Researcher: The target is S-adenosylmethionine decarboxylase proenzyme from the Patescibacteria group: MITQRFHYIFDAWGISPKNLNNKKLVDSLLKDVSKICKMRIIGGPLVVQGMEYNPGISGFCIIDFSHISIHTFSGPGEVCVDIFSCKPFNPEEVKKYLLKKLKVKAKNLFFFQVNYPSRR

The starting nanobody, numbered sequentially along its chain, is: QVKLEESGGGLVQAGGSLRLSCAASGRTFSSYIVGWFRQTPGKERELVAAIMWNGGLTHYADSVKGRFTISRDNAKSTVYLQMNSLKPEDTAVYYCAAKEFGSGLAYWGPGTQVTVSS

Computed backbone of the complex, before any changes:
């Protein structure tokens, strides 16, 4: 059986910087995204504050099908979400959640699927 | 500062094809993620396709996968959206947007109308 990889990167901007130095926000994003993807957190969440020269919050968790990471960039008002899984999930549901939670419109979010070569 | 201009829109019958272009002027385009969005009256802009600065990663909305192809020519500072097998549901104003990480903002073109008749 070939192991499948489902990997999406989401980038959102135009977010109030005041909200992006908030560990509770990143913690809730990790938990909520996990739930939306129908996956269970089995390690973490680990949520840490970045250094003064790169201000923001970084979060990471191991899910039962791999991992989720989230970084906020409080200077420019940006958030990056990275979801890597061997189980499929619906990236449109994640997008919809992020737009609502971060209070940004669809024009303020890009996301990409990372494509992997097939293995035999 | 980057200025964007879309072209290639118009009226086309269902099943037809159009190629949209997004040309950039002002600054080099090669460090930007570029996306095509579309908007129908009364609705928010939705992402249709996006391409990383080096062309290595692309994204397509489920509604256009297999029909639309995004590409870029950094030497010409232009991104293209090839739209095949067009459906009436594809009718919208199409906008290109360019985003550089860390800038906190995106640049937008004025949009081009695509109308697909049934």
């Amino acid at each position: 059986m070939i192991t499948q990889r489902f990997h999406y990167i989401f980038d959102a901007w135009g977010i109030s910087p005041k909200n992006l130095n908030n560990k509770k926000l990143v913690d809730s994003l990790l938990k909520d995204v996990s739930k939306i993807c129908k996956m269970r957190i089995i390690g973490g969440p680990l949520v840490v504050q970045g250094m003064e020269y790169n201000p923001g919050i970084s979060g990471f968790c191991i899910i039962d099908f791999s991992h989720i990471s989230i970084h906020t960039f409080s200077g420019p008002g940006e958030v990056c979400v990275d979801i890597f899984s061997c189980k499929p999930f619906n990236p449109e549901e994640v997008k919809k959640y992020l737009l609502k939670k971060l209070k940004v419109k669809a024009k303020n979010l890009f996301f990409f699927q990372v494509n992997y070569p097939s293995r035999r | 500062q980057v200025k964007l201009e879309e072209s290639g829109g118009g009226l086309v019958q269902a099943g037809g094809s159009l190629r949209l272009s997004c040309a950039a002027s002002g600054r080099t385009f090669s460090s930007y993620i570029v996306g095509w969005f579309r908007q129908t009256p009364g609705k928010e802009r939705e992402l249709v396709a996006a391409i990383m600065w080096n062309g290595g990663l692309t994204h397509y909305a489920d509604s256009v996968k297999g029909r639309f192809t995004i590409s870029r020519d950094n030497a010409k500072s232009t991104v293209y959206l090839q739209m095949n097998s067009l459906k009436p549901e594809d009718t919208a104003v199409y906008y290109c947007a360019a985003k550089e990480f860390g800038s906190g903002l995106a640049y937008w073109g004025p949009g081009t109308q695509v109308t697909v008749s049934s």

Modeller: All structures and outcomes here are computed predictions, not measurements, and real binding may differ.

Researcher: What do G35→S in CDR1 and L105→F in CDR3 do? The old residues only graze target F110 and W13, respectively.

Modeller: Computed binding goes down sharply, and the nanobody has no reliable placement. Both swaps add bulk and may crowd those rings, but their effects can't be separated.

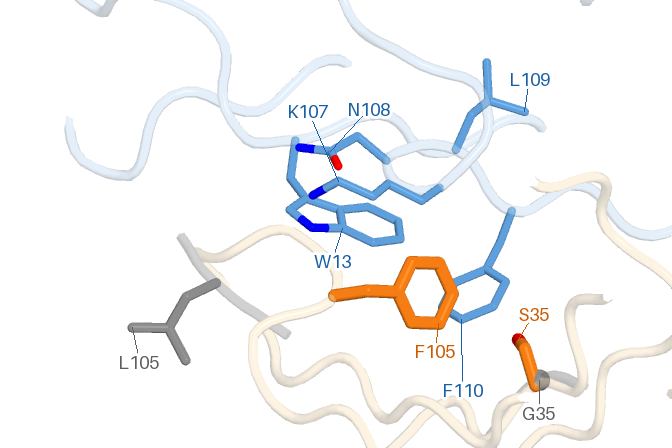
G35→S and L105→F are overlaid on the parent's pose near target W13 and F110, with old side chains gray, new ones orange and target residues blue. Throughout, dashed lines are the polar contacts of just the one model drawn; some don't hold up in repeat predictions, and the text doesn't count them.

Researcher: What about A50→L with K99→Y? Binder A50 rests on target F110 and F112, while K99 lies against target W13 and F110 and forms a salt bridge with E78.

Modeller: That is a large predicted loss, leaving the new contacts uncertain. Tyrosine gives up the positive charge, and leucine may not fit alanine's space.

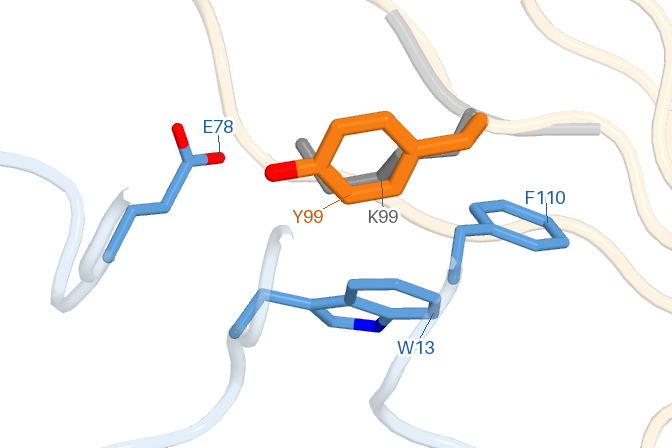
K99→Y is overlaid on the parent's pose beside target W13, E78 and F110.

Researcher: And H59→N with L105→Y? In CDR2, H59 hydrogen-bonds to the backbone of target F111 and contacts F111 and F112. Binder L105 brushes target W13.

Modeller: The variant is far less likely to bind, by the model, and its position is unresolved. Asparagine may lack histidine's reach, or a ring at 105 may be too bulky.

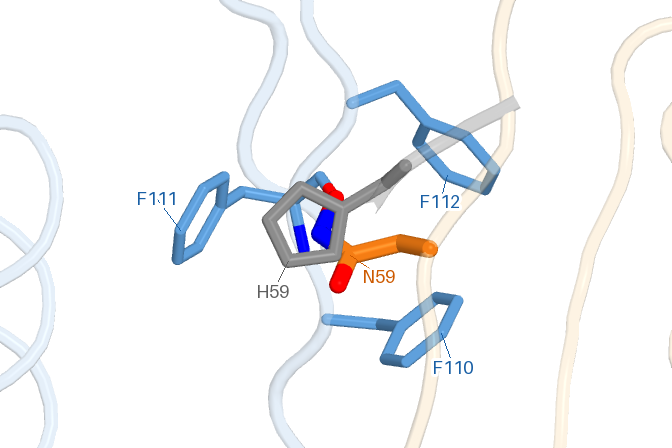
H59→N is shown with target F110, F111 and F112.

Researcher: Suppose that histidine takes H59→Q, alongside G104→E? The backbone of binder G104 hydrogen-bonds to target E78.

Modeller: It underperforms heavily in silico, with no trustworthy arrangement. Glutamate could repel target E78 or distort CDR3, though losing the histidine may also matter.

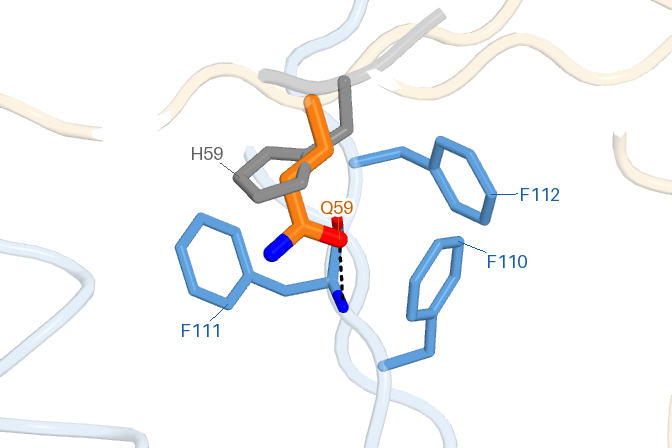
H59→Q appears beside target F110, F111 and F112.

Researcher: How about I33→G with T58→V? In CDR1, I33 sits against target F110 and F112, and in CDR2, T58 skims target F112 and Q113.

Modeller: The pair is predicted to be neutral, so the parent stays. G33 hardly reaches target F110, but V58 makes a backbone-to-backbone hydrogen bond with target Q113. Binder L47 gains contact with target F111, while binder A50 and H59 lose target F110 and F112, respectively. These changes may cancel out.

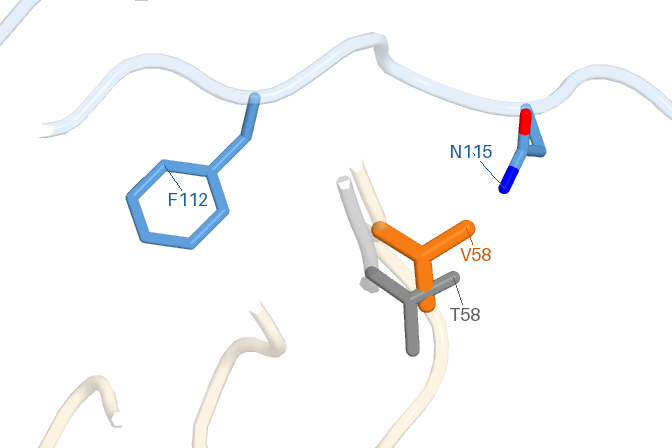
T58→V is shown with target F112 and N115.

Researcher: What does E100→R do alone? This CDR3 glutamate has only marginal contact with target E78.

Modeller: Computed binding goes up, and this variant becomes the parent. Arginine's contact is just as marginal, so direct contacts don't explain it. A positive charge may simply suit the surroundings of acidic target E78 better than a negative one.

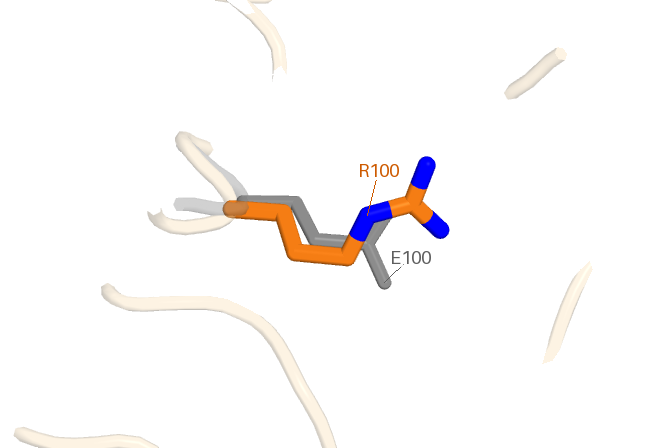
E100→R is shown with no target residue close enough to draw.

Researcher: And L57→T with K99→R? Binder L57 leans on target F112 and V114, and K99 meets target W13, F110 and E78.

Modeller: A predicted gain, and both swaps carry forward. Both new residues keep those contacts, and R99 now forms salt bridges with target D11 as well as E78, although binder A50 loses target F110. Arginine's broad charged group plausibly helps by spanning the two acids, but threonine may contribute too.

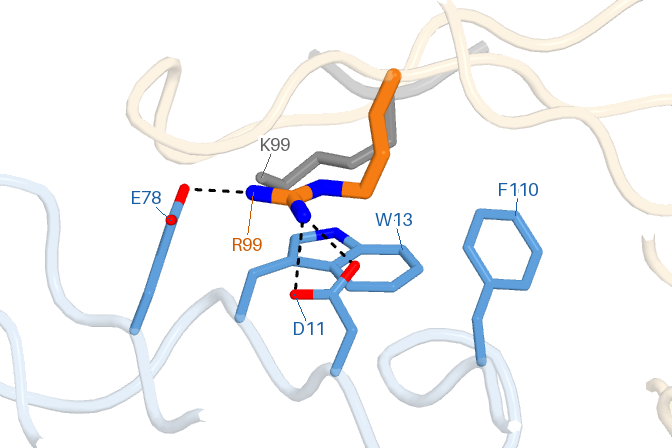
K99→R is shown among target D11, W13, E78 and F110.

Researcher: What happens with T58→I and G104→L? In this parent, their backbones hydrogen-bond to target Q113 and E78, respectively.

Modeller: Computed binding drops steeply, and no dependable complex emerges. A similar branched residue, valine, was tolerated at 58, so I suspect the leucine, without being able to isolate it.

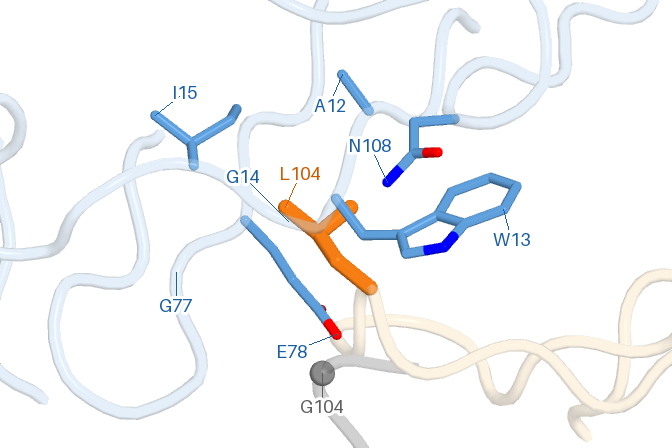
G104→L is overlaid on the parent's pose near target W13, G77 and E78.

Researcher: Then I33→L with T58→Q? The isoleucine contacts target F110 and F112, and the threonine has that backbone bond to target Q113.

Modeller: This outperforms the parent in silico and replaces it. Both positions keep the same partners, so the cause is unclear. Leucine's different branching might fit the rings better, but either swap could be responsible.

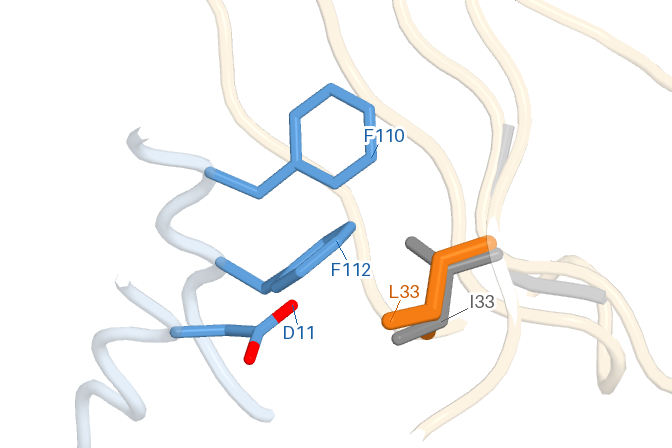
I33→L appears with target D11, F110 and F112.

Researcher: What about L33→Y with R99→F? Binder L33 lies on target F110 and F112, while R99 bridges target D11 and E78 and rests against W13 and F110.

Modeller: They are predicted to be strongly deleterious, with no credible pose. Phenylalanine cannot form the salt bridges, and tyrosine may be too large at 33. An aromatic target surface doesn't necessarily call for more aromatic residues.

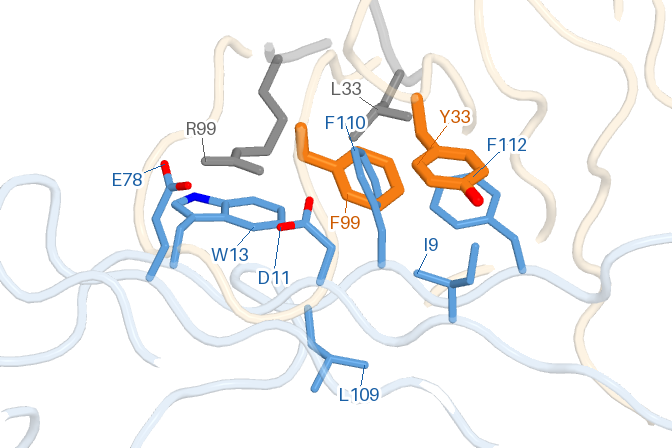
L33→Y and R99→F are overlaid on the parent's pose among target D11, W13, E78, F110 and F112.

Researcher: And I51→L with G55→P, both in CDR2? I51 just grazes target F112, and G55 has no consistent target contact.

Modeller: The variant is more likely to bind, by the model, and becomes the parent. L51 still only grazes target F112 and P55 has no regular partner, so their contacts offer no explanation. Proline might stiffen the loop in a useful shape, or leucine might adjust its packing.

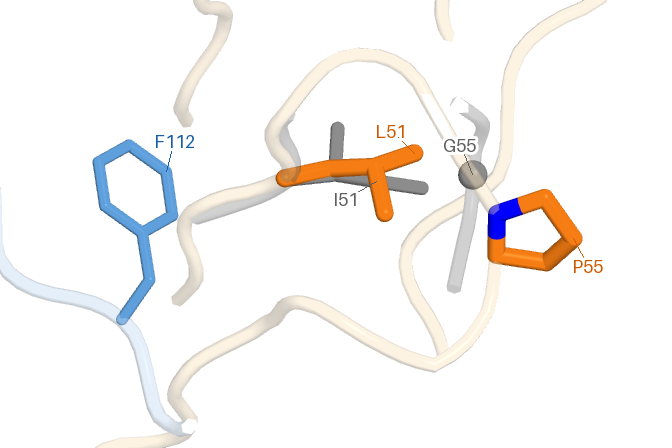
I51→L and G55→P are shown with target F112.

Researcher: How do G102→F and G104→S fare? Both CDR3 glycines hydrogen-bond through their backbones to target E78.

Modeller: They bring a large predicted loss, and the binding geometry is uncertain. Glycine allows backbone angles that other residues resist, so either swap could disturb the loop around target E78.

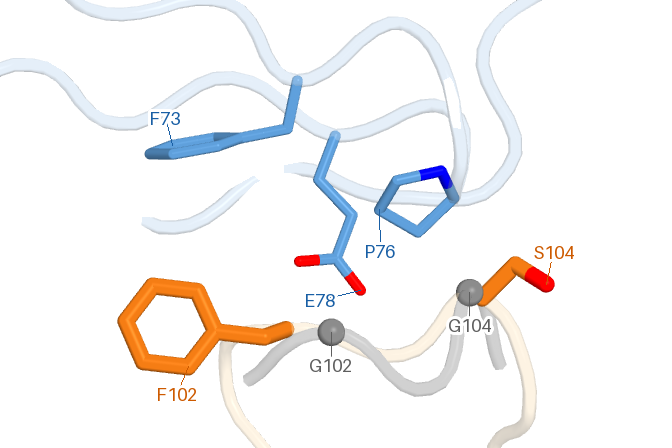
G102→F and G104→S are overlaid on the parent's pose near target F73, P76 and E78.

Researcher: What of T57→L with G104→R? Binder T57 contacts target F112 and V114, and G104 has its bond to target E78.

Modeller: Computed binding falls far below the parent's, without a convincing placement. Earlier parents carried leucine at 57, which points toward the arginine. Even a charge complementary to target E78 apparently cannot make up for losing glycine.

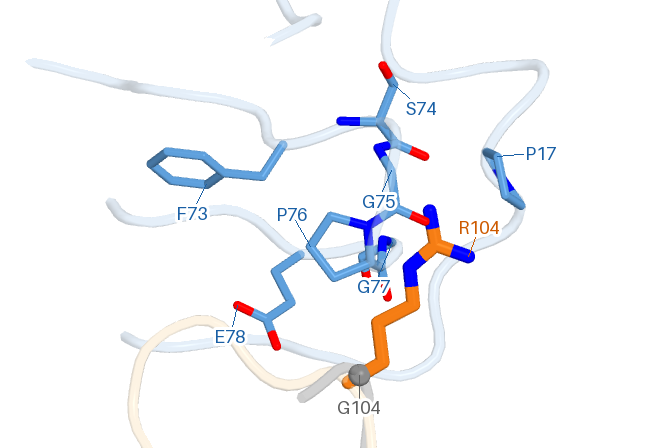
G104→R is overlaid on the parent's pose near target F73, P76, G77 and E78.

Researcher: And V34→L alone? This CDR1 valine lightly brushes target F110.

Modeller: Computed binding is about level, and the parent is kept. L34 skims target F110 and F112, and binder L33 gains contact with target D11. These additions seem too minor to matter.

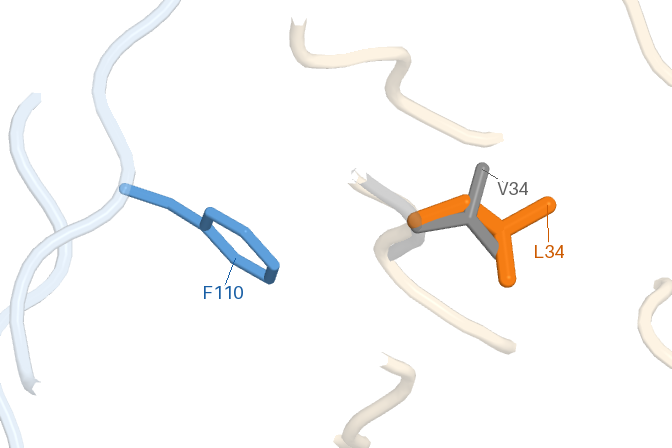
V34→L is shown with target F110.

Researcher: What does G104→F do by itself, at the glycine bonded to target E78?

Modeller: It is predicted to be severely deleterious, and the nanobody cannot be placed reliably. Here the loss belongs to position 104 alone. Every variant replacing this glycine fares similarly, even with serine, suggesting that the site needs glycine's flexibility or has no room for a side chain.

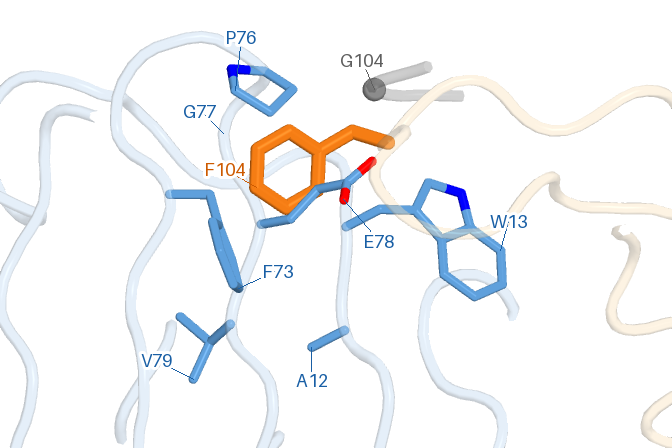
G104→F is overlaid on the parent's pose near target W13, F73 and E78.

Researcher: What about the reversions L33→I and L51→I together? Binder L33 rests on target F110 and F112, while L51 hardly meets target F112.

Modeller: The variant underperforms in silico, so both leucines stay. The isoleucines keep the same contacts, but binder H59 loses a hydrogen bond that it makes to target E92 in the parent. At least one leucine appears to help, perhaps by subtly positioning CDR2.

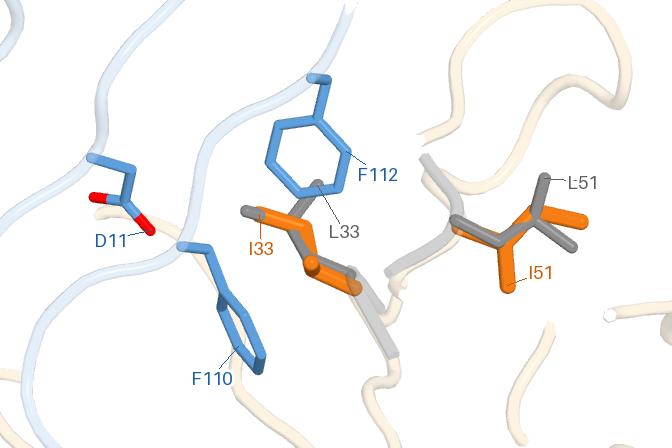
L33→I and L51→I appear with target D11, F110 and F112.

Researcher: Which design is best overall?

Modeller: The one carrying I33→L, I51→L, G55→P, L57→T, T58→Q, K99→R and E100→R. It far outperforms the start in silico, with a confidently predicted interface: QVKLEESGGGLVQAGGSLRLSCAASGRTFSSYLVGWFRQTPGKERELVAALMWNPGTQHYADSVKGRFTISRDNAKSTVYLQMNSLKPEDTAVYYCAARRFGSGLAYWGPGTQVTVSS

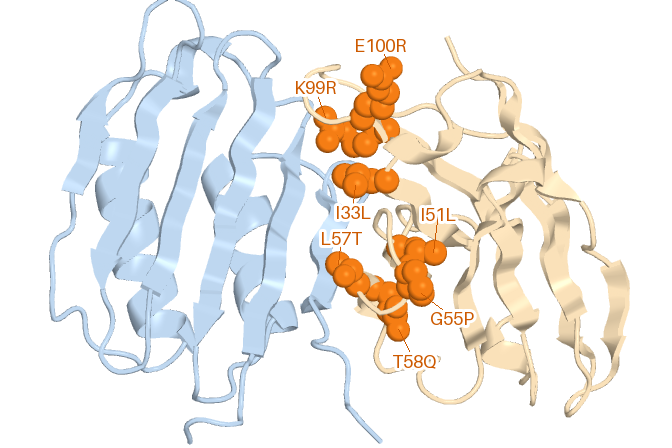
The final complex shows the target in pale blue and the binder in pale orange, with side chains that differ from the start as orange spheres.

Researcher: So what does this target want from a binder?

Modeller: The predictions favor moderately sized nonpolar side chains over target F110 and F112, supplied by binder L33, L47, A50 and M52. Around them, binder F37 and W108 lie against target K107, and binder A106 against target W13.

Along the target strand, they favor a CDR2 that offers its backbone: binder G56 and Q58 hydrogen-bond to target N115 and Q113, respectively, while binder T57 covers target F112 and V114. Histidine at 59 both contacts target F111 and hydrogen-bonds to target E92.

At the acidic patch, they favor a positive, glycine-rich CDR3. Binder R99 pairs with target D11 and E78, arginine is preferred to glutamate at 100, and the backbones of binder G102, S103 and G104 hold target E78.

Above all, the predictions argue against replacing G104. Aromatic residues at binder positions 33, 99, 102 and 105, extra bulk at 35 or 50, and replacing H59 also look risky, though that evidence comes only from paired swaps.